# Changes to a minibinder against a Moraxella DUF2147 protein

The target is a DUF2147 domain-containing protein from Moraxella.

Target sequence: MKFATKLMAIGAGVLLSASAMAADPIVGKWKMTEKGEAKAIITISQSGDKFVGVMTKGLTEKAKKTEGRTILTDIQSQGGGKYKGKGEHPTLRIKGTVNITVSGNNLTIKSITGTQTGVRQ

Starting binder sequence: EEEEDAGVSFLFDDVEENELNIINNIAKIIVLQYANDGDFDDLEIDSKDPIAKKVKKEGKKAKKKAKNKKEFKKAFKQALKKLKKELQ

Predicted structure:
Amino acid sequence: MKFATKLMAIGAGVLLSASAMAADPIVGKWKMTEKGEAKAIITISQSGDKFVGVMTKGLTEKAKKTEGRTILTDIQSQGGGKYKGKGEHPTLRIKGTVNITVSGNNLTIKSITGTQTGVRQ
Amino acid sequence: EEEEDAGVSFLFDDVEENELNIINNIAKIIVLQYANDGDFDDLEIDSKDPIAKKVKKEGKKAKKKAKNKKEFKKAFKQALKKLKKELQ
């Protein structure tokens, strides 16, 4: 079974690549809270070598109006569960730096207006 | 110290698109950035939005004149009053 073992090692390499893309700690759905209020569920996915975040569900009146909007772009891993990229507000037509930390089922975004926290869904 | 609320979540909240709301919300974000970091260069403005550019330009002028946070807020607030008057 040495051939099958070597093929499994090649498959493990491929599986590792797929796991890195699918299992990156930042990827998934996150229920976001700001100032003690649940605001939104965002979905973060991989786009090439970077990550993007979309508002997939608004939990407040103001957030519901932004459903479907891309709010995080150019998110890049910095290592150690840390990420850096841009937050966008299309109505105000501004972008600002966001720093993101992921630890287990917890996500923290430090944006230009403060800190938001998320729990993996 | 209670006036550092931006009034809008940058990432999550929609904002009605009118000139006054744009001015007020960008200004609150600039004041918050200044208070946290001493500048607001991280705030990127779409080059096609003349109102947002004017607000940031007035922020930069106020930053040059101000020696502290209080002076910045006062100078910036006065500059924004003039801008709002010119637009109405």

All structures and binding outcomes here are computed predictions, not laboratory measurements.

## 1. Asp5→Ala/Ile22→Pro/Glu44→Pro

In the starting binder, Asp5 grazes target Lys35, Ile22 grazes target Thr91 and Leu92, and Glu44 makes a salt bridge to target Lys86 and a backbone hydrogen bond to Lys95. The mutant is predicted to bind far worse and is dropped. The model cannot place it reliably. Proline lacks a backbone NH, so it could disturb either the pairing at 44 or the first helix at 22.

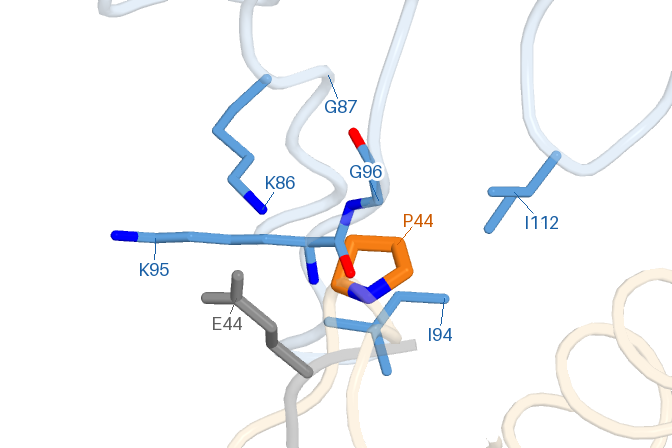
Glu44→Pro, overlaid on the earlier pose near target Lys86 and Lys95, with the old side chain gray, the new one orange and target residues blue. Dashes in these pictures mark polar contacts in a single prediction; the discussion ignores those that don't recur across predictions.

## 2. Asp42→Glu

Binder loop residue Asp42 lightly touches target Lys95, Gly96 and Thr97. Predicted binding is about the same, so the starting design stays. Glu42 gains a hydrogen bond to target Lys86 involving the backbone, while binder Glu17 loses its salt bridge to target Arg93; gains and losses may cancel.

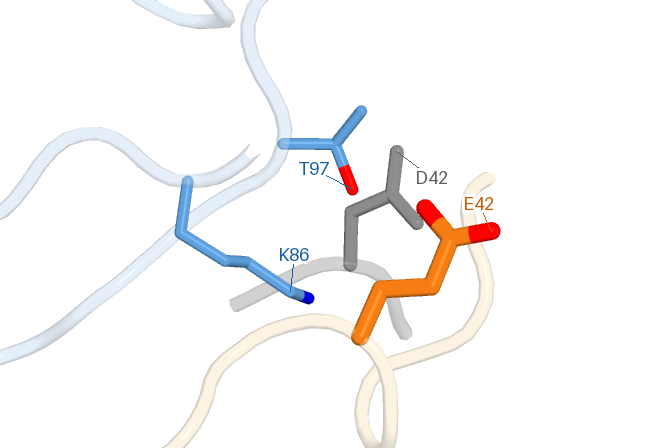
Asp42→Glu beside target Lys86 and Thr97.

## 3. Asp14→Pro

Binder loop residue Asp14 hydrogen-bonds to target Thr91 and the Lys62 backbone, and rests against Lys65 and Thr66. This mutant is predicted to bind better and becomes the best design so far. Pro14 gives up both hydrogen bonds but packs against target Lys62, Ala63, Thr66, Pro90 and Thr91. Its ring probably fits between the target's helix and loop while stiffening the binder.

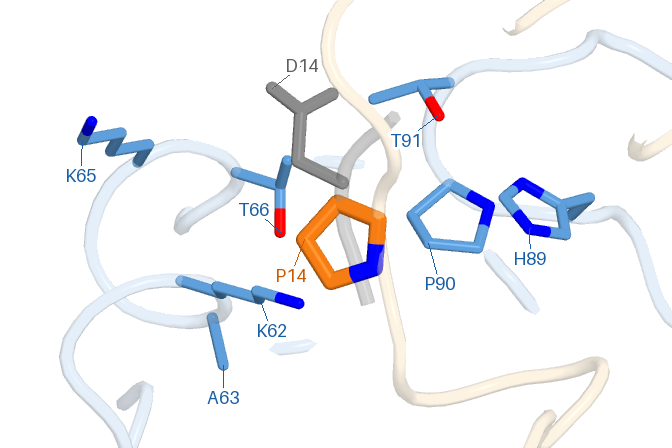
Asp14→Pro among target Lys62, Ala63, Thr66, Pro90 and Thr91.

## 4. Glu3→Leu/Glu17→Leu

Binder Glu3 has no lasting target contact, while Glu17 now forms a salt bridge with target Arg69 and touches Thr91. The pair is predicted to bind better, and both changes are kept. Leu3 remains free, and Leu17 lies against target Thr91 and Leu92. Nonpolar packing may be worth more here than the salt bridge, though neither change is tested alone.

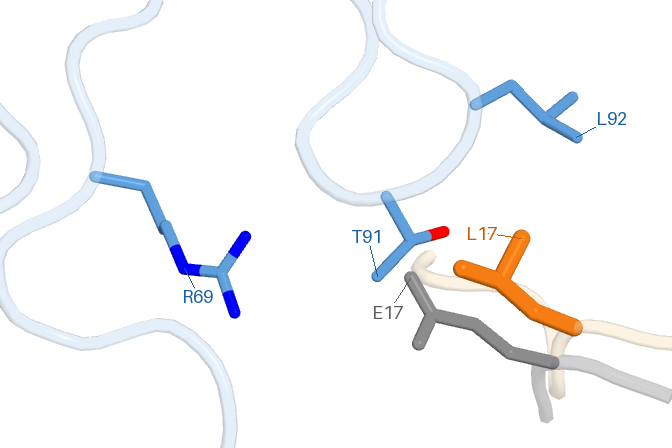
Glu17→Leu with target Arg69, Thr91 and Leu92.

## 5. Val8→Leu/Asp13→Leu/Leu43→Arg

In the binder's loops, Val8 brushes target Thr113, Asp13 has a backbone hydrogen bond with target His89, and Leu43 contacts target Ile112. Predicted to bind far worse, the mutant is discarded. No dependable complex emerges. Removing an acid near target lysines or putting a charge against Ile112 could each be responsible.

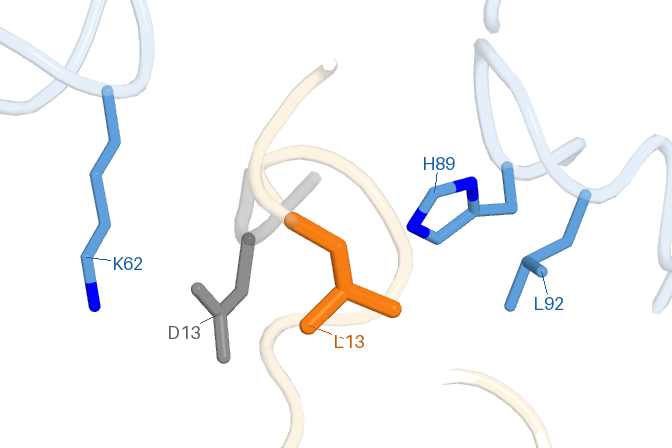
Asp13→Leu near target Lys62, His89 and Leu92.

## 6. Asp13→Glu/Leu32→Ala/Asp49→Asn

Binder Asp13 has its backbone bond to target His89, helical Leu32 sits against target Ile112 and Thr113, and Asp49 has no stable contact. The mutant is predicted to bind better, and all three changes carry forward. Glu13 keeps the backbone bond, forms a salt bridge with target Lys39 and packs against Lys62. Ala32 and Asn49 only graze target Ile112 and Leu92, respectively. The longer acid's reach is a plausible, but not isolated, cause.

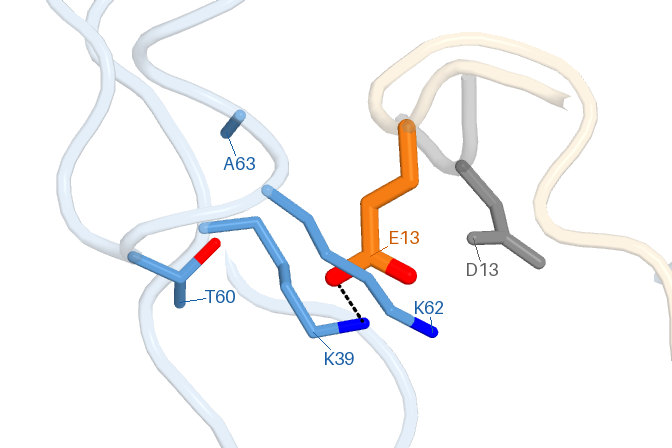
Asp13→Glu with target Lys39, Thr60, Lys62 and Ala63.

## 7. Ile26→Trp

Ile26, in the binder's first helix, meets target Leu92 and Ile94. The mutant is predicted to bind far worse and is rejected. Trp26 contacts only Ile94, which binder Ile45 no longer reaches. The large ring probably crowds this hydrophobic patch and displaces its neighbors.

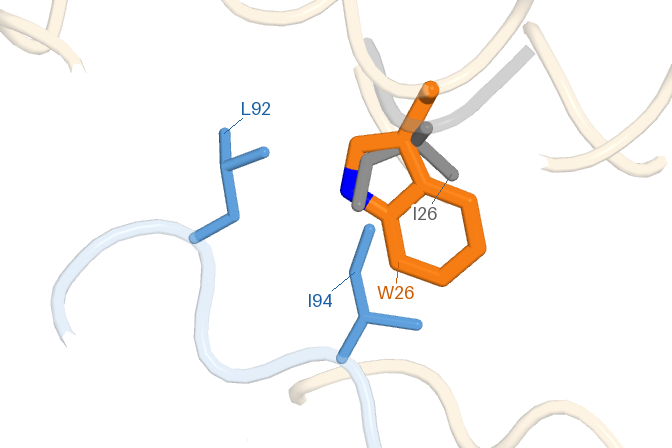
Ile26→Trp beside target Leu92 and Ile94.

## 8. Phe10→Arg/Glu13→Ile

Binder Phe10 nestles among target Gly87, His89, Ile94, Lys95 and Thr113, and Glu13 pairs with target Lys39. Far worse binding is predicted, so neither change is kept. The model finds no reliable arrangement. Arginine would bring charge into a partly hydrophobic site and isoleucine cannot form the salt bridge, so either may contribute.

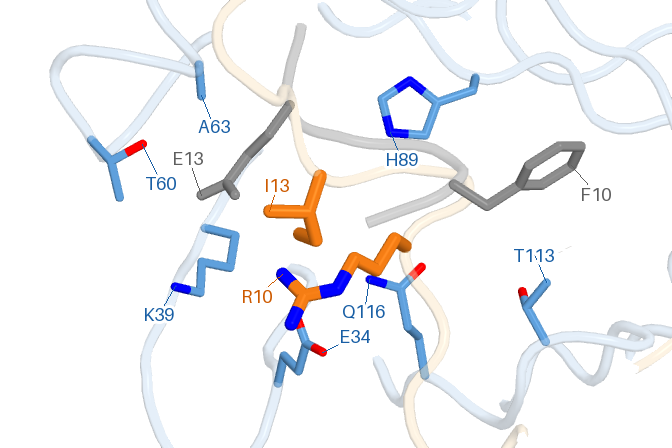
Phe10→Arg/Glu13→Ile near target Glu34, Lys39, His89 and Thr113.

## 9. Phe12→Tyr/Pro14→Ala/Glu44→Gln

Binder Phe12 fills a target pocket including Met32, Ala40, Met55, Ile71 and Gln116. Binder Pro14 touches target Lys62, Lys65, Thr66 and Thr91, and Glu44 pairs with target Lys86. This mutant is predicted to bind worse and is set aside. Tyr12 hydrogen-bonds to Gln116 but loses Met55, Ala14 bonds to the Lys62 backbone but loses Thr66 and Thr91, and Gln44 forfeits the salt bridge. The new hydrogen bonds apparently fail to repay these losses.

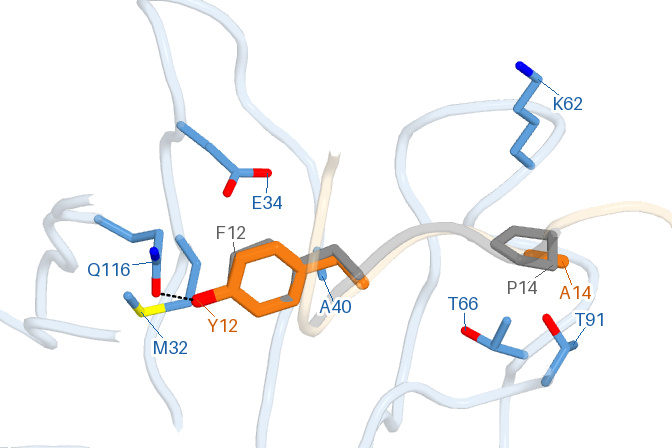
Phe12→Tyr/Pro14→Ala with target Met32, Ala40, Lys62, Thr66, Thr91 and Gln116.

## 10. Glu4→Asp/Asp42→Glu

Binder Glu4 makes no persistent contact, and Asp42 now hydrogen-bonds to target Thr97. The mutant is predicted to bind better and becomes the best design so far. Asp4 stays free, Glu42 keeps the same bond, and binder Ala32 settles against target Ile112. These contacts hardly explain the gain, and Asp42→Glu alone was neutral in an earlier background.

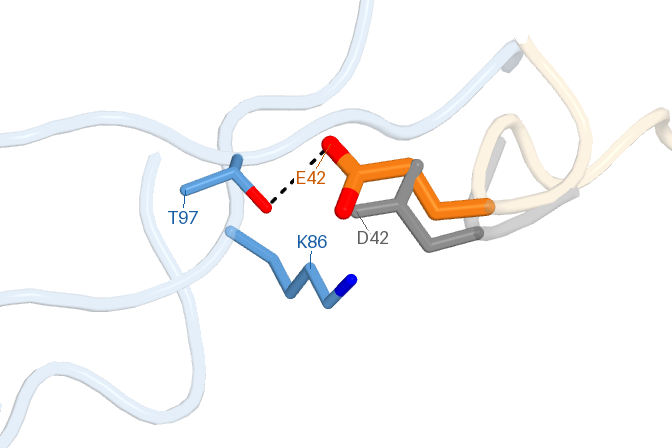
Asp42→Glu near target Lys86 and Thr97.

## 11. Pro50→Ile/Asn68→Thr

Neither Pro50, in the binder's second helix, nor its loop residue Asn68 steadily touches the target. The pair is predicted to bind far worse and is dropped. Ile50 skims target Leu92 and Thr68 stays free, while binder Val8, Leu11 and Ile26 lose their links to target Thr113, Leu72 and Leu92, respectively. An indirect effect on the binder's shape is possible.

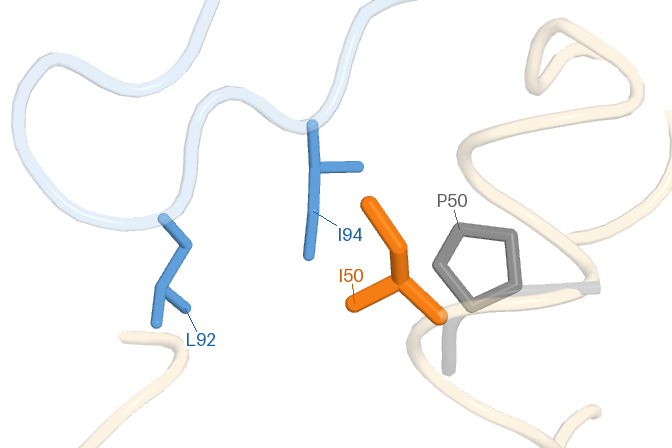
Pro50→Ile near target Leu92 and Ile94, with the old binder overlaid on the new pose.

## 12. Asn36→Thr

From the binder's first helix, Asn36 hydrogen-bonds to the backbone of target Ile112. The change is predicted to make binding far worse and is not kept. Thr36 has no lasting contact, and binder Val8 loses its backbone bond to target Thr113. Threonine is probably too short to secure this target loop.

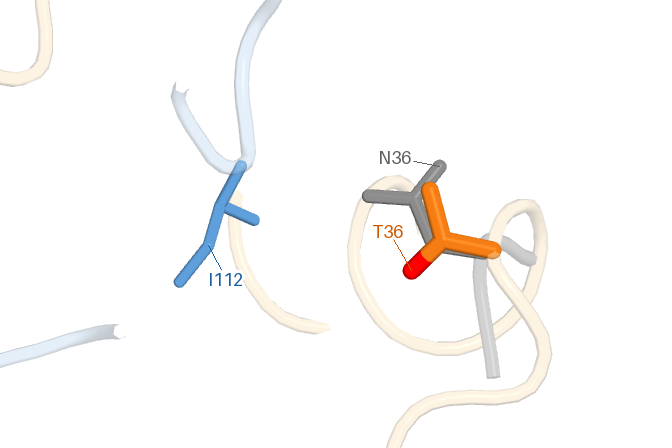
Asn36→Thr beside target Ile112.

## 13. Asn18→Thr/Ile26→Thr

Binder Asn18 has no regular target partner, while Ile26 contacts target Leu92 and Ile94. Predicted binding is essentially unchanged, and the best design so far stands. Thr18 remains free, Thr26 keeps only Ile94, and binder Asn49 gains a hydrogen bond to the target Leu92 backbone. Tryptophan also lost Leu92, so its penalty more likely reflects bulk than that missing contact.

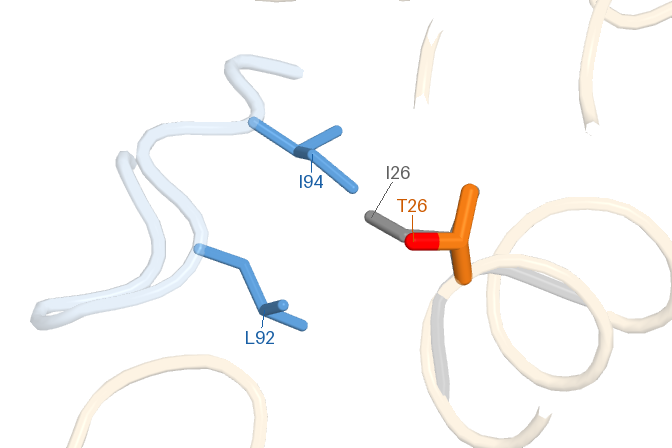
Ile26→Thr with target Leu92 and Ile94.

## 14. Phe10→Met/Glu44→Tyr

Binder Phe10 lies against target Gly87, His89, Ile94, Ile112 and Thr113, and Glu44 has its salt bridge to target Lys86. The mutant is predicted to bind far worse and is discarded. Met10 loses Gly87 and His89, and Tyr44 keeps the backbone bond to target Lys95 but not the salt bridge. A flexible chain may replace the flat ring poorly, although the lost charge could matter too.

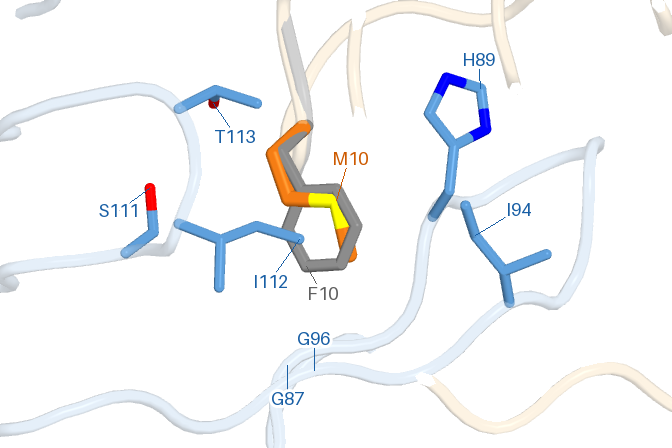
Phe10→Met among target Gly87, His89, Ile94, Ile112 and Thr113.

## 15. Leu17→Phe/Gln33→Ile

Binder Leu17 covers target Thr91 and Leu92, and helical Gln33 just reaches target Ile112. Binding is predicted to be about the same, so the changes are not adopted. Phe17 shifts to target Leu92 and Arg93, and Ile33 packs against Ile112. Losses elsewhere, including binder Val15 against target His89, may offset the new packing.

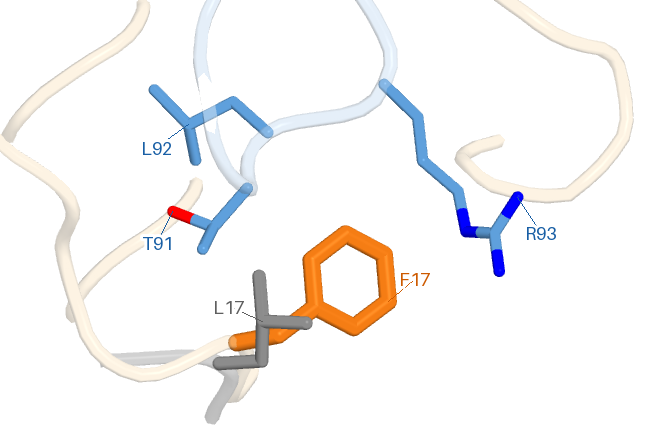
Leu17→Phe beside target Thr91, Leu92 and Arg93.

## 16. Phe10→Gln/Gln33→Met

Binder Phe10 occupies its site between target His89, Ile94 and Ile112, and Gln33 lightly touches Ile112. This mutant is predicted to bind far worse and is rejected. Met33 packs against Ile112, but Gln10 has only a backbone hydrogen bond with His89. Losing the ring's packing is the likelier cause, since another nonpolar residue at 33 appeared tolerable.

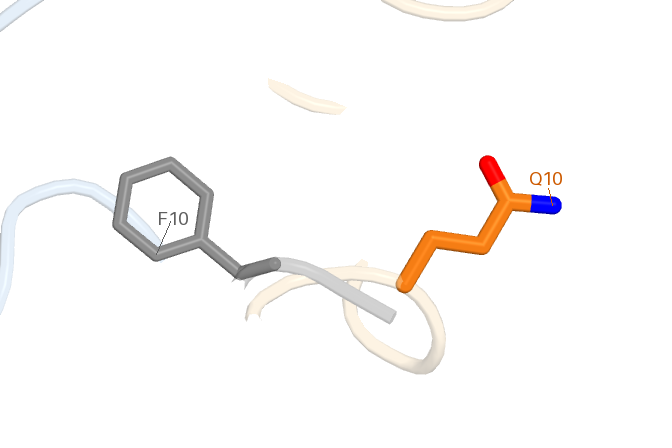
Phe10→Gln, with the old binder overlaid on the new pose and no target residue close enough to be drawn.

## The final design and what the target favors

The best design overall is mutant 10, carrying Glu3→Leu/Glu4→Asp/Asp13→Glu/Asp14→Pro/Glu17→Leu/Leu32→Ala/Asp42→Glu/Asp49→Asn. It is predicted to bind far better than the start, with a confidently modelled interface.

Final binder sequence: EELDDAGVSFLFEPVELNELNIINNIAKIIVAQYANDGDFDELEIDSKNPIAKKVKKEGKKAKKKAKNKKEFKKAFKQALKKLKKELQ

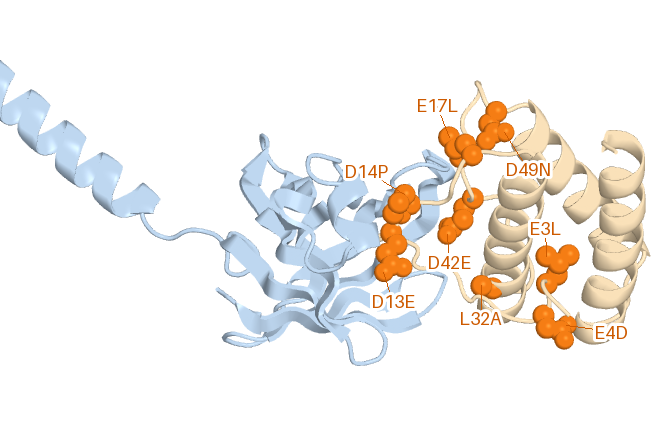
The final complex, with the target pale blue, the binder pale orange and side chains that differ from the start as orange spheres.

The predictions favor a binder loop that sets hydrophobic side chains into the target: Phe10 between target His89, Ile94 and Ile112, Leu11 against Leu72 and Ile109, and Phe12 against Met32, Met55 and Ile71. Further along the binder, they favor glutamate at 13 for target Lys39, proline at 14, and a nonpolar residue at 17 for target Leu92.

Beyond this loop, the modelled interface favors a compact side chain at binder position 26, asparagine at 36 for the target Ile112 backbone, and glutamate at 44 for target Lys86, with its backbone paired to Lys95.

The clearest changes to avoid are tryptophan at 26 and threonine at 36, each predicted to be very costly alone. Replacing Phe10, removing the acid at 13 or 44, or altering Pro50 and Asn68 is also disfavored, though that evidence comes only from combined changes.